Mutating a nanobody against a DUF3892 domain-containing protein

The target is a DUF3892 domain-containing protein from Micrococcales.

Target sequence: MGTKMSIEITHVRYGSTRKTEDEIVRYKWHSNETSESGENDKSSLVAWVEDDGKAYVGSGSGRSQVGVVKPSNAQAYLRTYADGQWNNNLLSLPTF

Starting nanobody, numbered sequentially along the chain: EVQLVESGGGVVQPGGSLRLSCAASGFTFSKYVMYWYRQAAGIERELIASITPRGSTDYVKSVKGRFTISRDNSENTMYLQMNSLRAEDTGLYYCATQDARRLGPLARMHWGQGTLVTVSS

A model of the two together, with the target as the first chain:
């Protein structure tokens, strides 16, 4: 298996009092393949996902994948999706 | 060796503009996230703007609408256009970078030396 590491996002930090996906500024994660864990700012994680990094919320068959949303007049942000549909599973994670 | 060299800092009146540059060498610029941080005296460094390899940008609220980050991959240079400057924008401005292809402990942040911006009447 020569694929890029996959991660599960476990915690989020908001940059304001609004709890929306576009207000998340930092993420905690752990690797699905190794004992590594860490935290990353929005921009580095957006860039990693743009470079085909695989990130998820949840585990197993019920997990949602993380993608990049690029609104036409706003900054890019991360959001989960499953079965071709955006959802809000990042917003259910604990904060740190 | 990763090298980042900031330039364009100086003294400006409130309401004025400055354009900062960050010349980069020693790495594949197009594969790295680029950042501007600033540090006022006695305060921790704060991230103010970032731009990914694909051009996705982000800004802290205090500069959004006034500052514009950009990059030129053919010139290995990142820029910060700063408009409508305020006294609270005074500080040392750092260019920083990390490999967009890596996360966590494997992704080392590299820093420039900083360029000083002073906004004073």
């Amino acid at each position: 298996m020569g694929t890029k590491m996959s991660i599960e996002i476990t915690h989020v930090r908001y940059g304001s009092t609004r709890k929306t996906e576009d207000e998340i500024v930092r993420y905690k994660w752990h690797s699905n393949e190794t004992s590594e864990s860490g935290e990353n700012d929005k921009s580095s994680l957006v860039a990693w996902v743009e470079d085909d990094g695989k990130a998820y919320v949840g585990s197993g068959s019920g997990r949602s994948q993380v993608g990049v949303v690029k609104p036409s007049n706003a900054q890019a942000y991360l959001r989960t999706y499953a079965d071709g549909q955006w959802n809000n599973n990042l917003l259910s994670l604990p904060t740190f | 060796e990763v090298q980042l060299v900031e330039s364009g800092g100086g003294v400006v009146q409130p309401g004025g503009s400055l354009r900062l540059s960050c010349a980069a060498s020693g790495f594949t610029f197009s594969k790295y996230v680029m950042y501007w941080y600033r540090q006022a005296a006695g305060i921790e460094r704060e991230l103010i703007a970032s731009i990914t390899p694909r051009g996705s940008t982000d800004y802290v609220k205090s500069v959004k609408g006034r500052f514009t980050i950009s990059r030129d991959n053919s010139e290995n240079t990142m820029y910060l256009q700063m408009n409508s400057l305020r006294a609270e924008d005074t500080g040392l401005y750092y260019c920083a970078t990390q490999d967009a292809r890596r996360l966590g402990p494997l992704a080392r942040m590299h820093w420039g030396q900083g360029t000083l911006v002073t906004v004073s009447s």

Every structure and every effect on binding described here comes from computation, not from an experiment.

What happens when the starting nanobody takes V33A in CDR1 and P105S in CDR3? Computed binding drops sharply. V33 rests against the target's S43, and P105 grazes the target's E36 and S37, but the variant cannot be placed on the target with confidence. Alanine offers less surface than valine, and serine frees a backbone that proline restrains, so either could be responsible. The starting design remains the parent sequence.

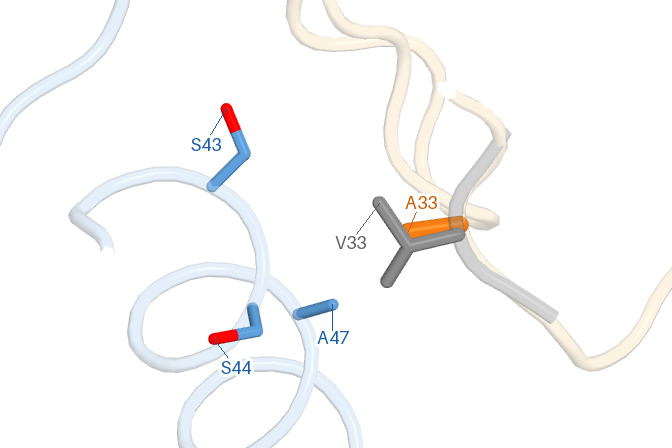
V33A, laid onto the parent's pose near target S43, S44 and A47, with the old side chain gray, the new one orange and target residues blue. Dashes in these pictures mark polar contacts in a single prediction; the description keeps to bonds found in a majority of the models.

How does the binder fare with S50T in CDR2 and Q98H in CDR3? The calculation strongly disfavors the pair. S50 hydrogen-bonds to target S43, while Q98 lightly meets target D41 and S44. Threonine keeps a hydroxyl but adds a methyl group, and histidine replaces a flexible amide with a ring. Crowding is plausible, though there is no reliable pose in which to check it.

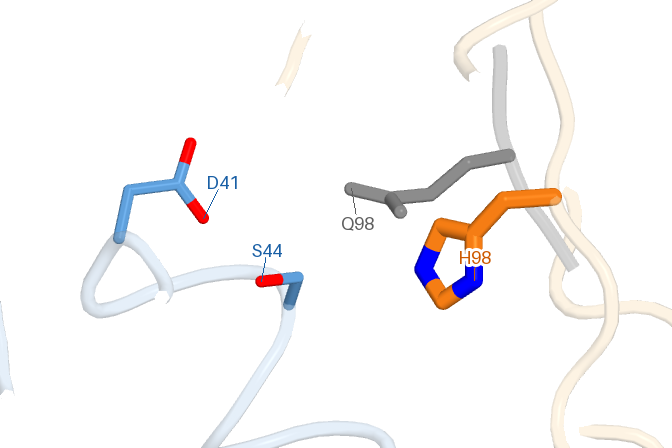
Q98H beside target D41 and S44.

What if isoleucine enters both CDR2 and CDR3, as R54I and L103I? This variant is predicted to bind far worse, and its placement is uncertain. R54 lies along target E50 and hydrogen-bonds to its backbone, which an isoleucine side chain cannot do. L103 nestles among the target's hydrophobic I7, W29, L45 and W48. Isoleucine is just as greasy but branches closer to the backbone, so it may fit that pocket poorly.

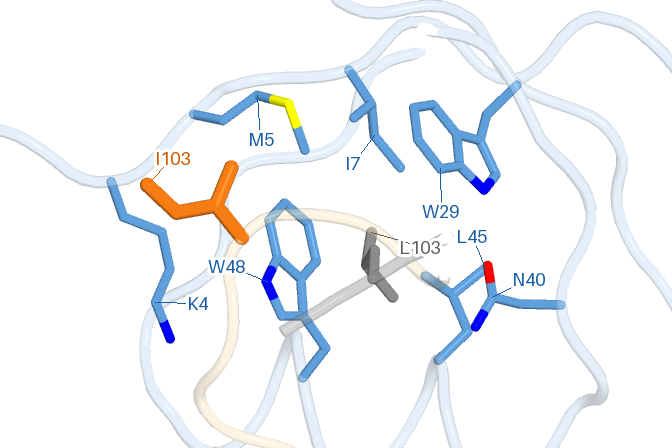
L103I, laid onto the parent's pose among target K4, M5, I7, W29, N40, L45 and W48.

Where do Y35F in CDR1 and G104L in CDR3 take the design? Computed binding goes down. Phenylalanine lacks the hydroxyl through which Y35 bonds to target D41, and it only brushes target D41, S43 and S44. G104 skims target W29 and N40, and leucine extends that faint contact to target S37 and E39. The binder's Q98 gains a hydrogen bond to target S44, apparently too little to compensate.

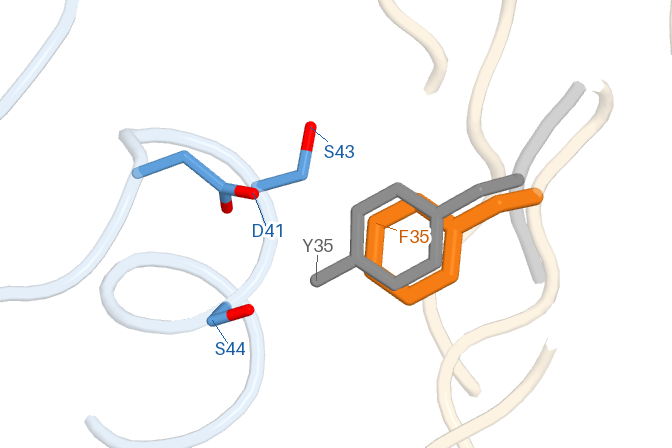
Y35F with target D41, S43 and S44.

What would you expect from R54G in CDR2 with L106D in CDR3? By the model, the variant is less likely to bind. Glycine gives up the hold of R54 on target E50, and the binder's T52 and S56 lose their hydrogen bonds to that glutamate, as does D58 to target Q75. Position 106 makes no lasting contact before or after. This suggests that a long side chain at 54 helps seat the whole of CDR2.

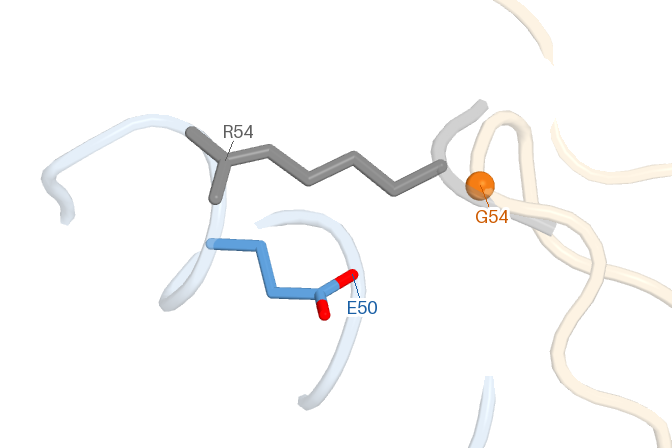
R54G next to target E50.

And if both mutations fall in CDR3, as G104S and L106I? The pair is disfavored by the calculation. Serine, like glycine, only skims the target, and position 106 still finds no steady partner. Elsewhere, V33 and P105 settle against target S44 and E36 respectively, and the T57 backbone bonds to target Q75. But T52 and S56 lose their hydrogen bonds to target E50, and D58 its bond to target Q75, which probably outweighs the gains.

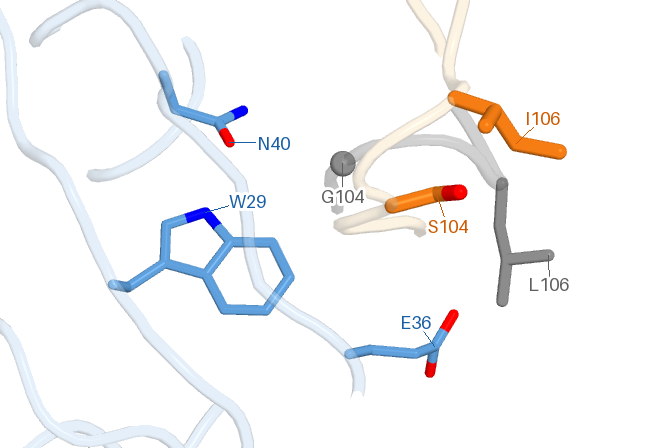
G104S and L106I with target W29, E36 and N40.

What do R54K and Y59H, both in CDR2, do together? Predicted binding is essentially unchanged. Lysine, long and positive like arginine, keeps the same packing and backbone hydrogen bond at target E50. Y59 only grazes target Q75, whereas histidine bonds to it through backbone and side chain, and the binder's D58 now leans on it too. These added contacts bring no net computed gain, and the starting design is still the parent sequence.

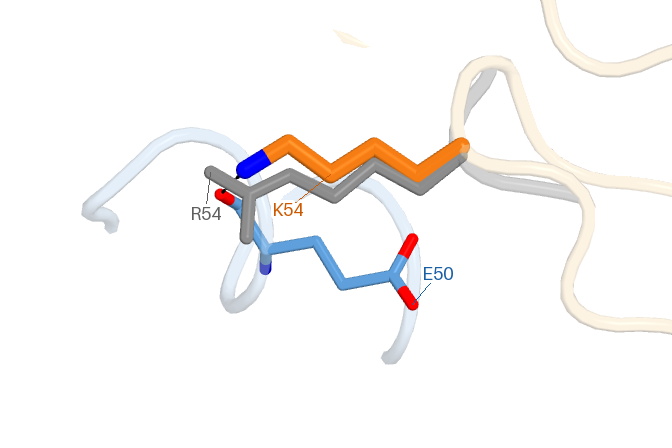
R54K beside target E50.

How does the model respond to R102K alone, in CDR3? Computed binding goes up. Arginine and lysine both make only glancing contact with target W48, and both are positive, so the contacts do not explain the gain. The credit nevertheless belongs to this lone mutation, and R102K enters the parent sequence.

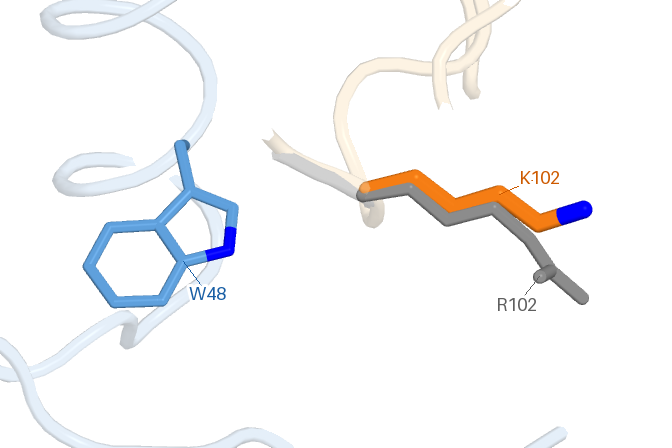
R102K near target W48.

On that background, what comes of R54K in CDR2 with Q98L in CDR3? The variant is predicted to bind worse and is set aside. Lysine again preserves the contacts with target E50, and leucine sits against target S44 just as Q98 does in this parent. Suspicion falls on the leucine, which brings a nonpolar group to a polar surface, but the round does not isolate it.

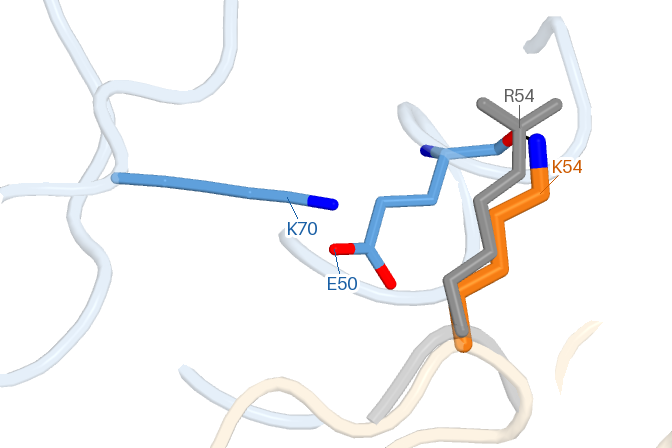
R54K with target E50 and K70.

What follows from Y35A in CDR1 and P53A in CDR2? The model makes binding far less likely. In the current parent, Y35 only brushes target D41, S43 and S44, and P53 just reaches target A47, yet the variant finds no dependable pose. Such light contacts hardly account for that. The aromatic ring or the rigid proline may instead support the shape of the binding surface.

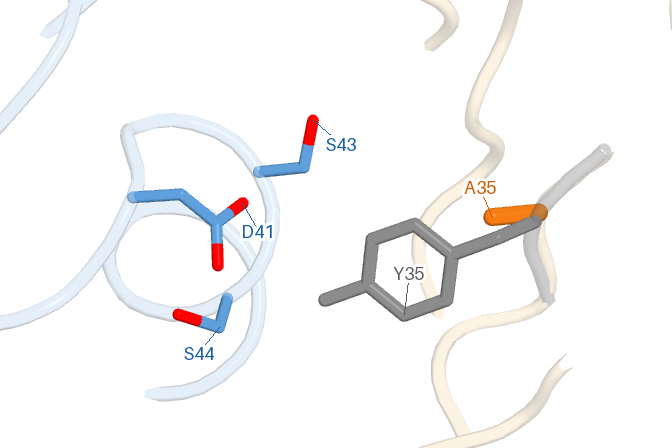
Y35A, laid onto the parent's pose by target D41, S43 and S44.

How about D58Q in CDR2 together with A100V in CDR3? Computed binding falls steeply. D58 forms a salt bridge with target K42. Glutamine hydrogen-bonds to target K42, Q75 and the A76 backbone, but has no charge to pair with the lysine. A100 rests on target A47, while valine also reaches target D51, and the binder's R101 loses its backbone bond to target K4. Lost charge, added bulk or both could be at work.

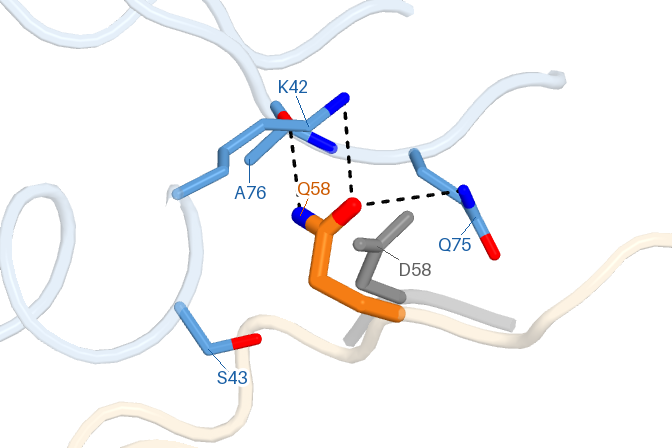
D58Q among target K42, S43, Q75 and A76.

What does the CDR3 mutation A100I do by itself? It is strongly disfavored by the calculation. Alanine sets only a methyl group against A47, on a target helix, and with isoleucine the model cannot settle on a complex. The likely reading is that the loop passes too close to the helix to admit a larger side chain.

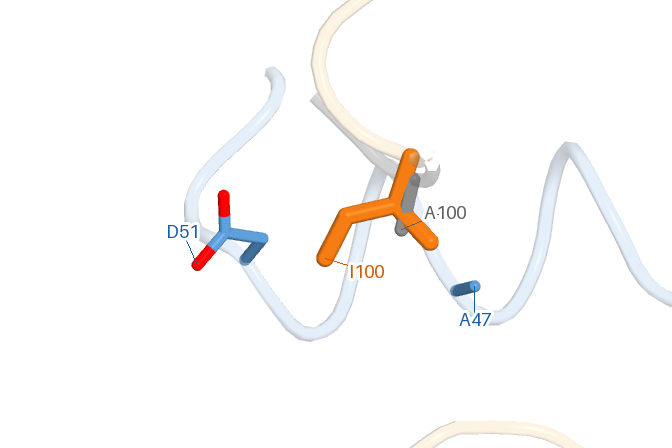
A100I with target A47 and D51.

What happens when R54K in CDR2 is paired with L106D in CDR3? The design is predicted to bind better, and both mutations join the parent sequence. Lysine retains the arginine's contacts with target E50. L106 has no steady partner, and aspartate lands near the like charge of target E36, so the contacts offer no clear reason for the gain. Since L106D also accompanied R54G, that earlier loss now looks more like the glycine's doing, although the parents differ.

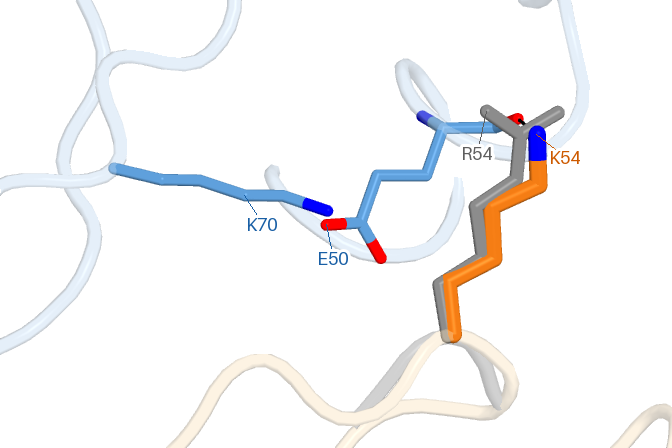
R54K shown with target E50 and K70.

Where do T57I and Y59H, close together in CDR2, lead? The calculation favors them, and both are carried forward. T57 only skims target Q75 and A76, whereas I57 makes a backbone-to-backbone hydrogen bond with target A76. H59 touches target Q75 more lightly than the tyrosine does. Relative to the parent, Y35 gains a bond to target D41 and packing against target S43, and framework K61 gains a salt bridge to target E23. Because the new side chains make none of these contacts themselves, they may act by adjusting how the binder sits.

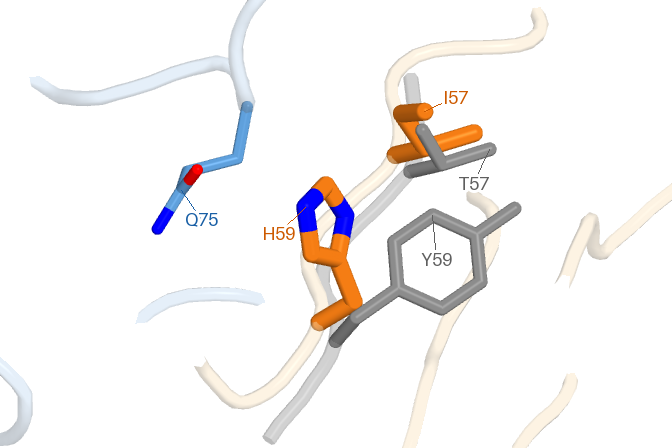
T57I and Y59H beside target Q75.

What if K31L in CDR1 comes with I57T, restoring the threonine in CDR2? Predicted binding is far weaker. The backbone bond to target A76 disappears, and D58 no longer lies against target K42, though H59 gains a hydrogen bond to target Q75. Leucine also loses the faint contact of K31 with target D51, along with any attraction between their charges. The result fits a useful role for I57 without proving it.

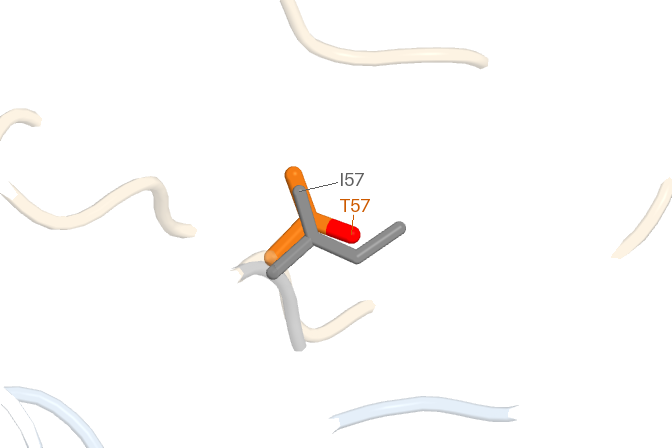
I57T, with no target residue near enough to be drawn.

How does CDR2 take K54W and D58Q? By the model, this variant is much less likely to bind. Tryptophan spreads over target A47, E50 and D51 but drops the lysine's hydrogen bond to the E50 backbone. Glutamine bonds to target K42 and the A76 backbone, while the salt bridge, the bond to target Q75 and the link from I57 to target A76 all vanish. Both variants carrying D58Q fare badly, which points to the charge, though each has a second mutation.

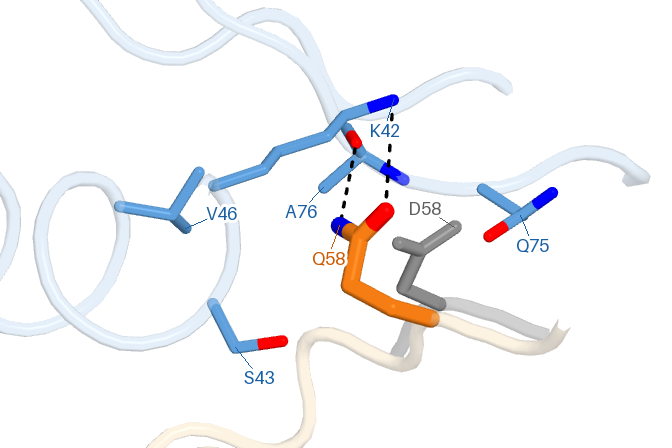
D58Q with target K42, S43, V46, Q75 and A76.

What is the effect of reversing a charge in CDR3 with R101E? Computed binding goes far down, and no trustworthy pose remains. R101 bonds to target K4 through its backbone, which glutamate could also do in principle, so that contact is not a sufficient explanation. Perhaps the new negative charge is repelled by nearby target D51, or the loop changes shape.

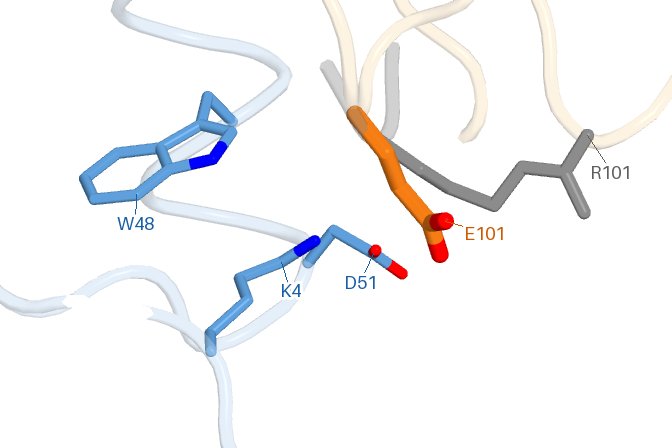
R101E, laid onto the parent's pose near target K4, W48 and D51.

And what of A100M, which gives CDR3 a flexible, unbranched side chain? It is predicted to bind far worse. In this parent, alanine lightly meets target A47 and W48, and methionine leaves the complex poorly defined. As methionine and isoleucine fare alike here, size seems a likelier obstacle than branching.

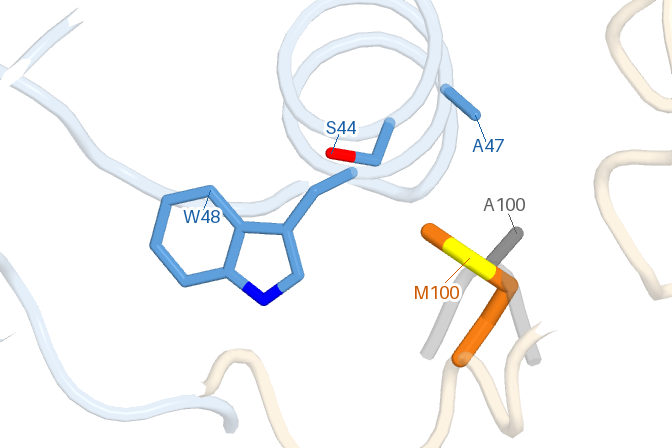
A100M by target S44, A47 and W48.

What does P105H do, farther along CDR3? The calculation shows no real preference. Proline grazes target E36 and S37, and histidine grazes only target E36, suggesting a position on the rim with room to spare. The parent sequence keeps its proline.

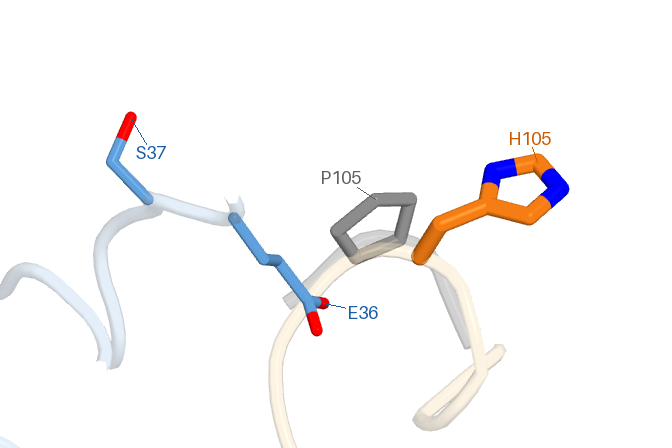
P105H next to target E36 and S37.

The best design overall carries R54K, T57I, Y59H, R102K and L106D. It is predicted to bind far better than the starting nanobody, and its interface is modelled with confidence.

Final sequence: EVQLVESGGGVVQPGGSLRLSCAASGFTFSKYVMYWYRQAAGIERELIASITPKGSIDHVKSVKGRFTISRDNSENTMYLQMNSLRAEDTGLYYCATQDARKLGPDARMHWGQGTLVTVSS

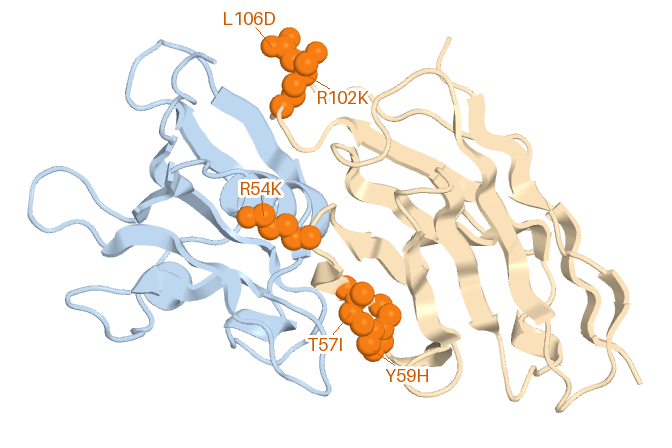
The whole final complex, with the target pale blue, the binder pale orange and the side chains that differ from the start as orange spheres.

So what does this target want from a binder? The predictions favor a polar CDR2 with hydroxyls at S50, for target S43, and at T52 and S56, for target E50. They favor a long, positive side chain at 54 reaching the target's E50 backbone, and an aspartate at 58 engaging target K42 and Q75. I57, favored together with H59, pairs its backbone with target A76. The polar groups of Y35 and Q98 bond to target D41, and K61 supplies a positive charge for target E23.

In CDR3, the modelled hydrophobic anchor is L103, which lies against target M5, I7, W29, N40, L45 and W48, flanked by backbone bonds from R101 to target K4 and from G104 to target N40. Lysine is preferred to arginine at 102. The clearest things to avoid, by the calculation, are bulk at 100 and glutamate at 101. Paired mutations also argue, less directly, against neutralizing D58, trimming Y35, replacing G104 or putting an uncharged residue at 54.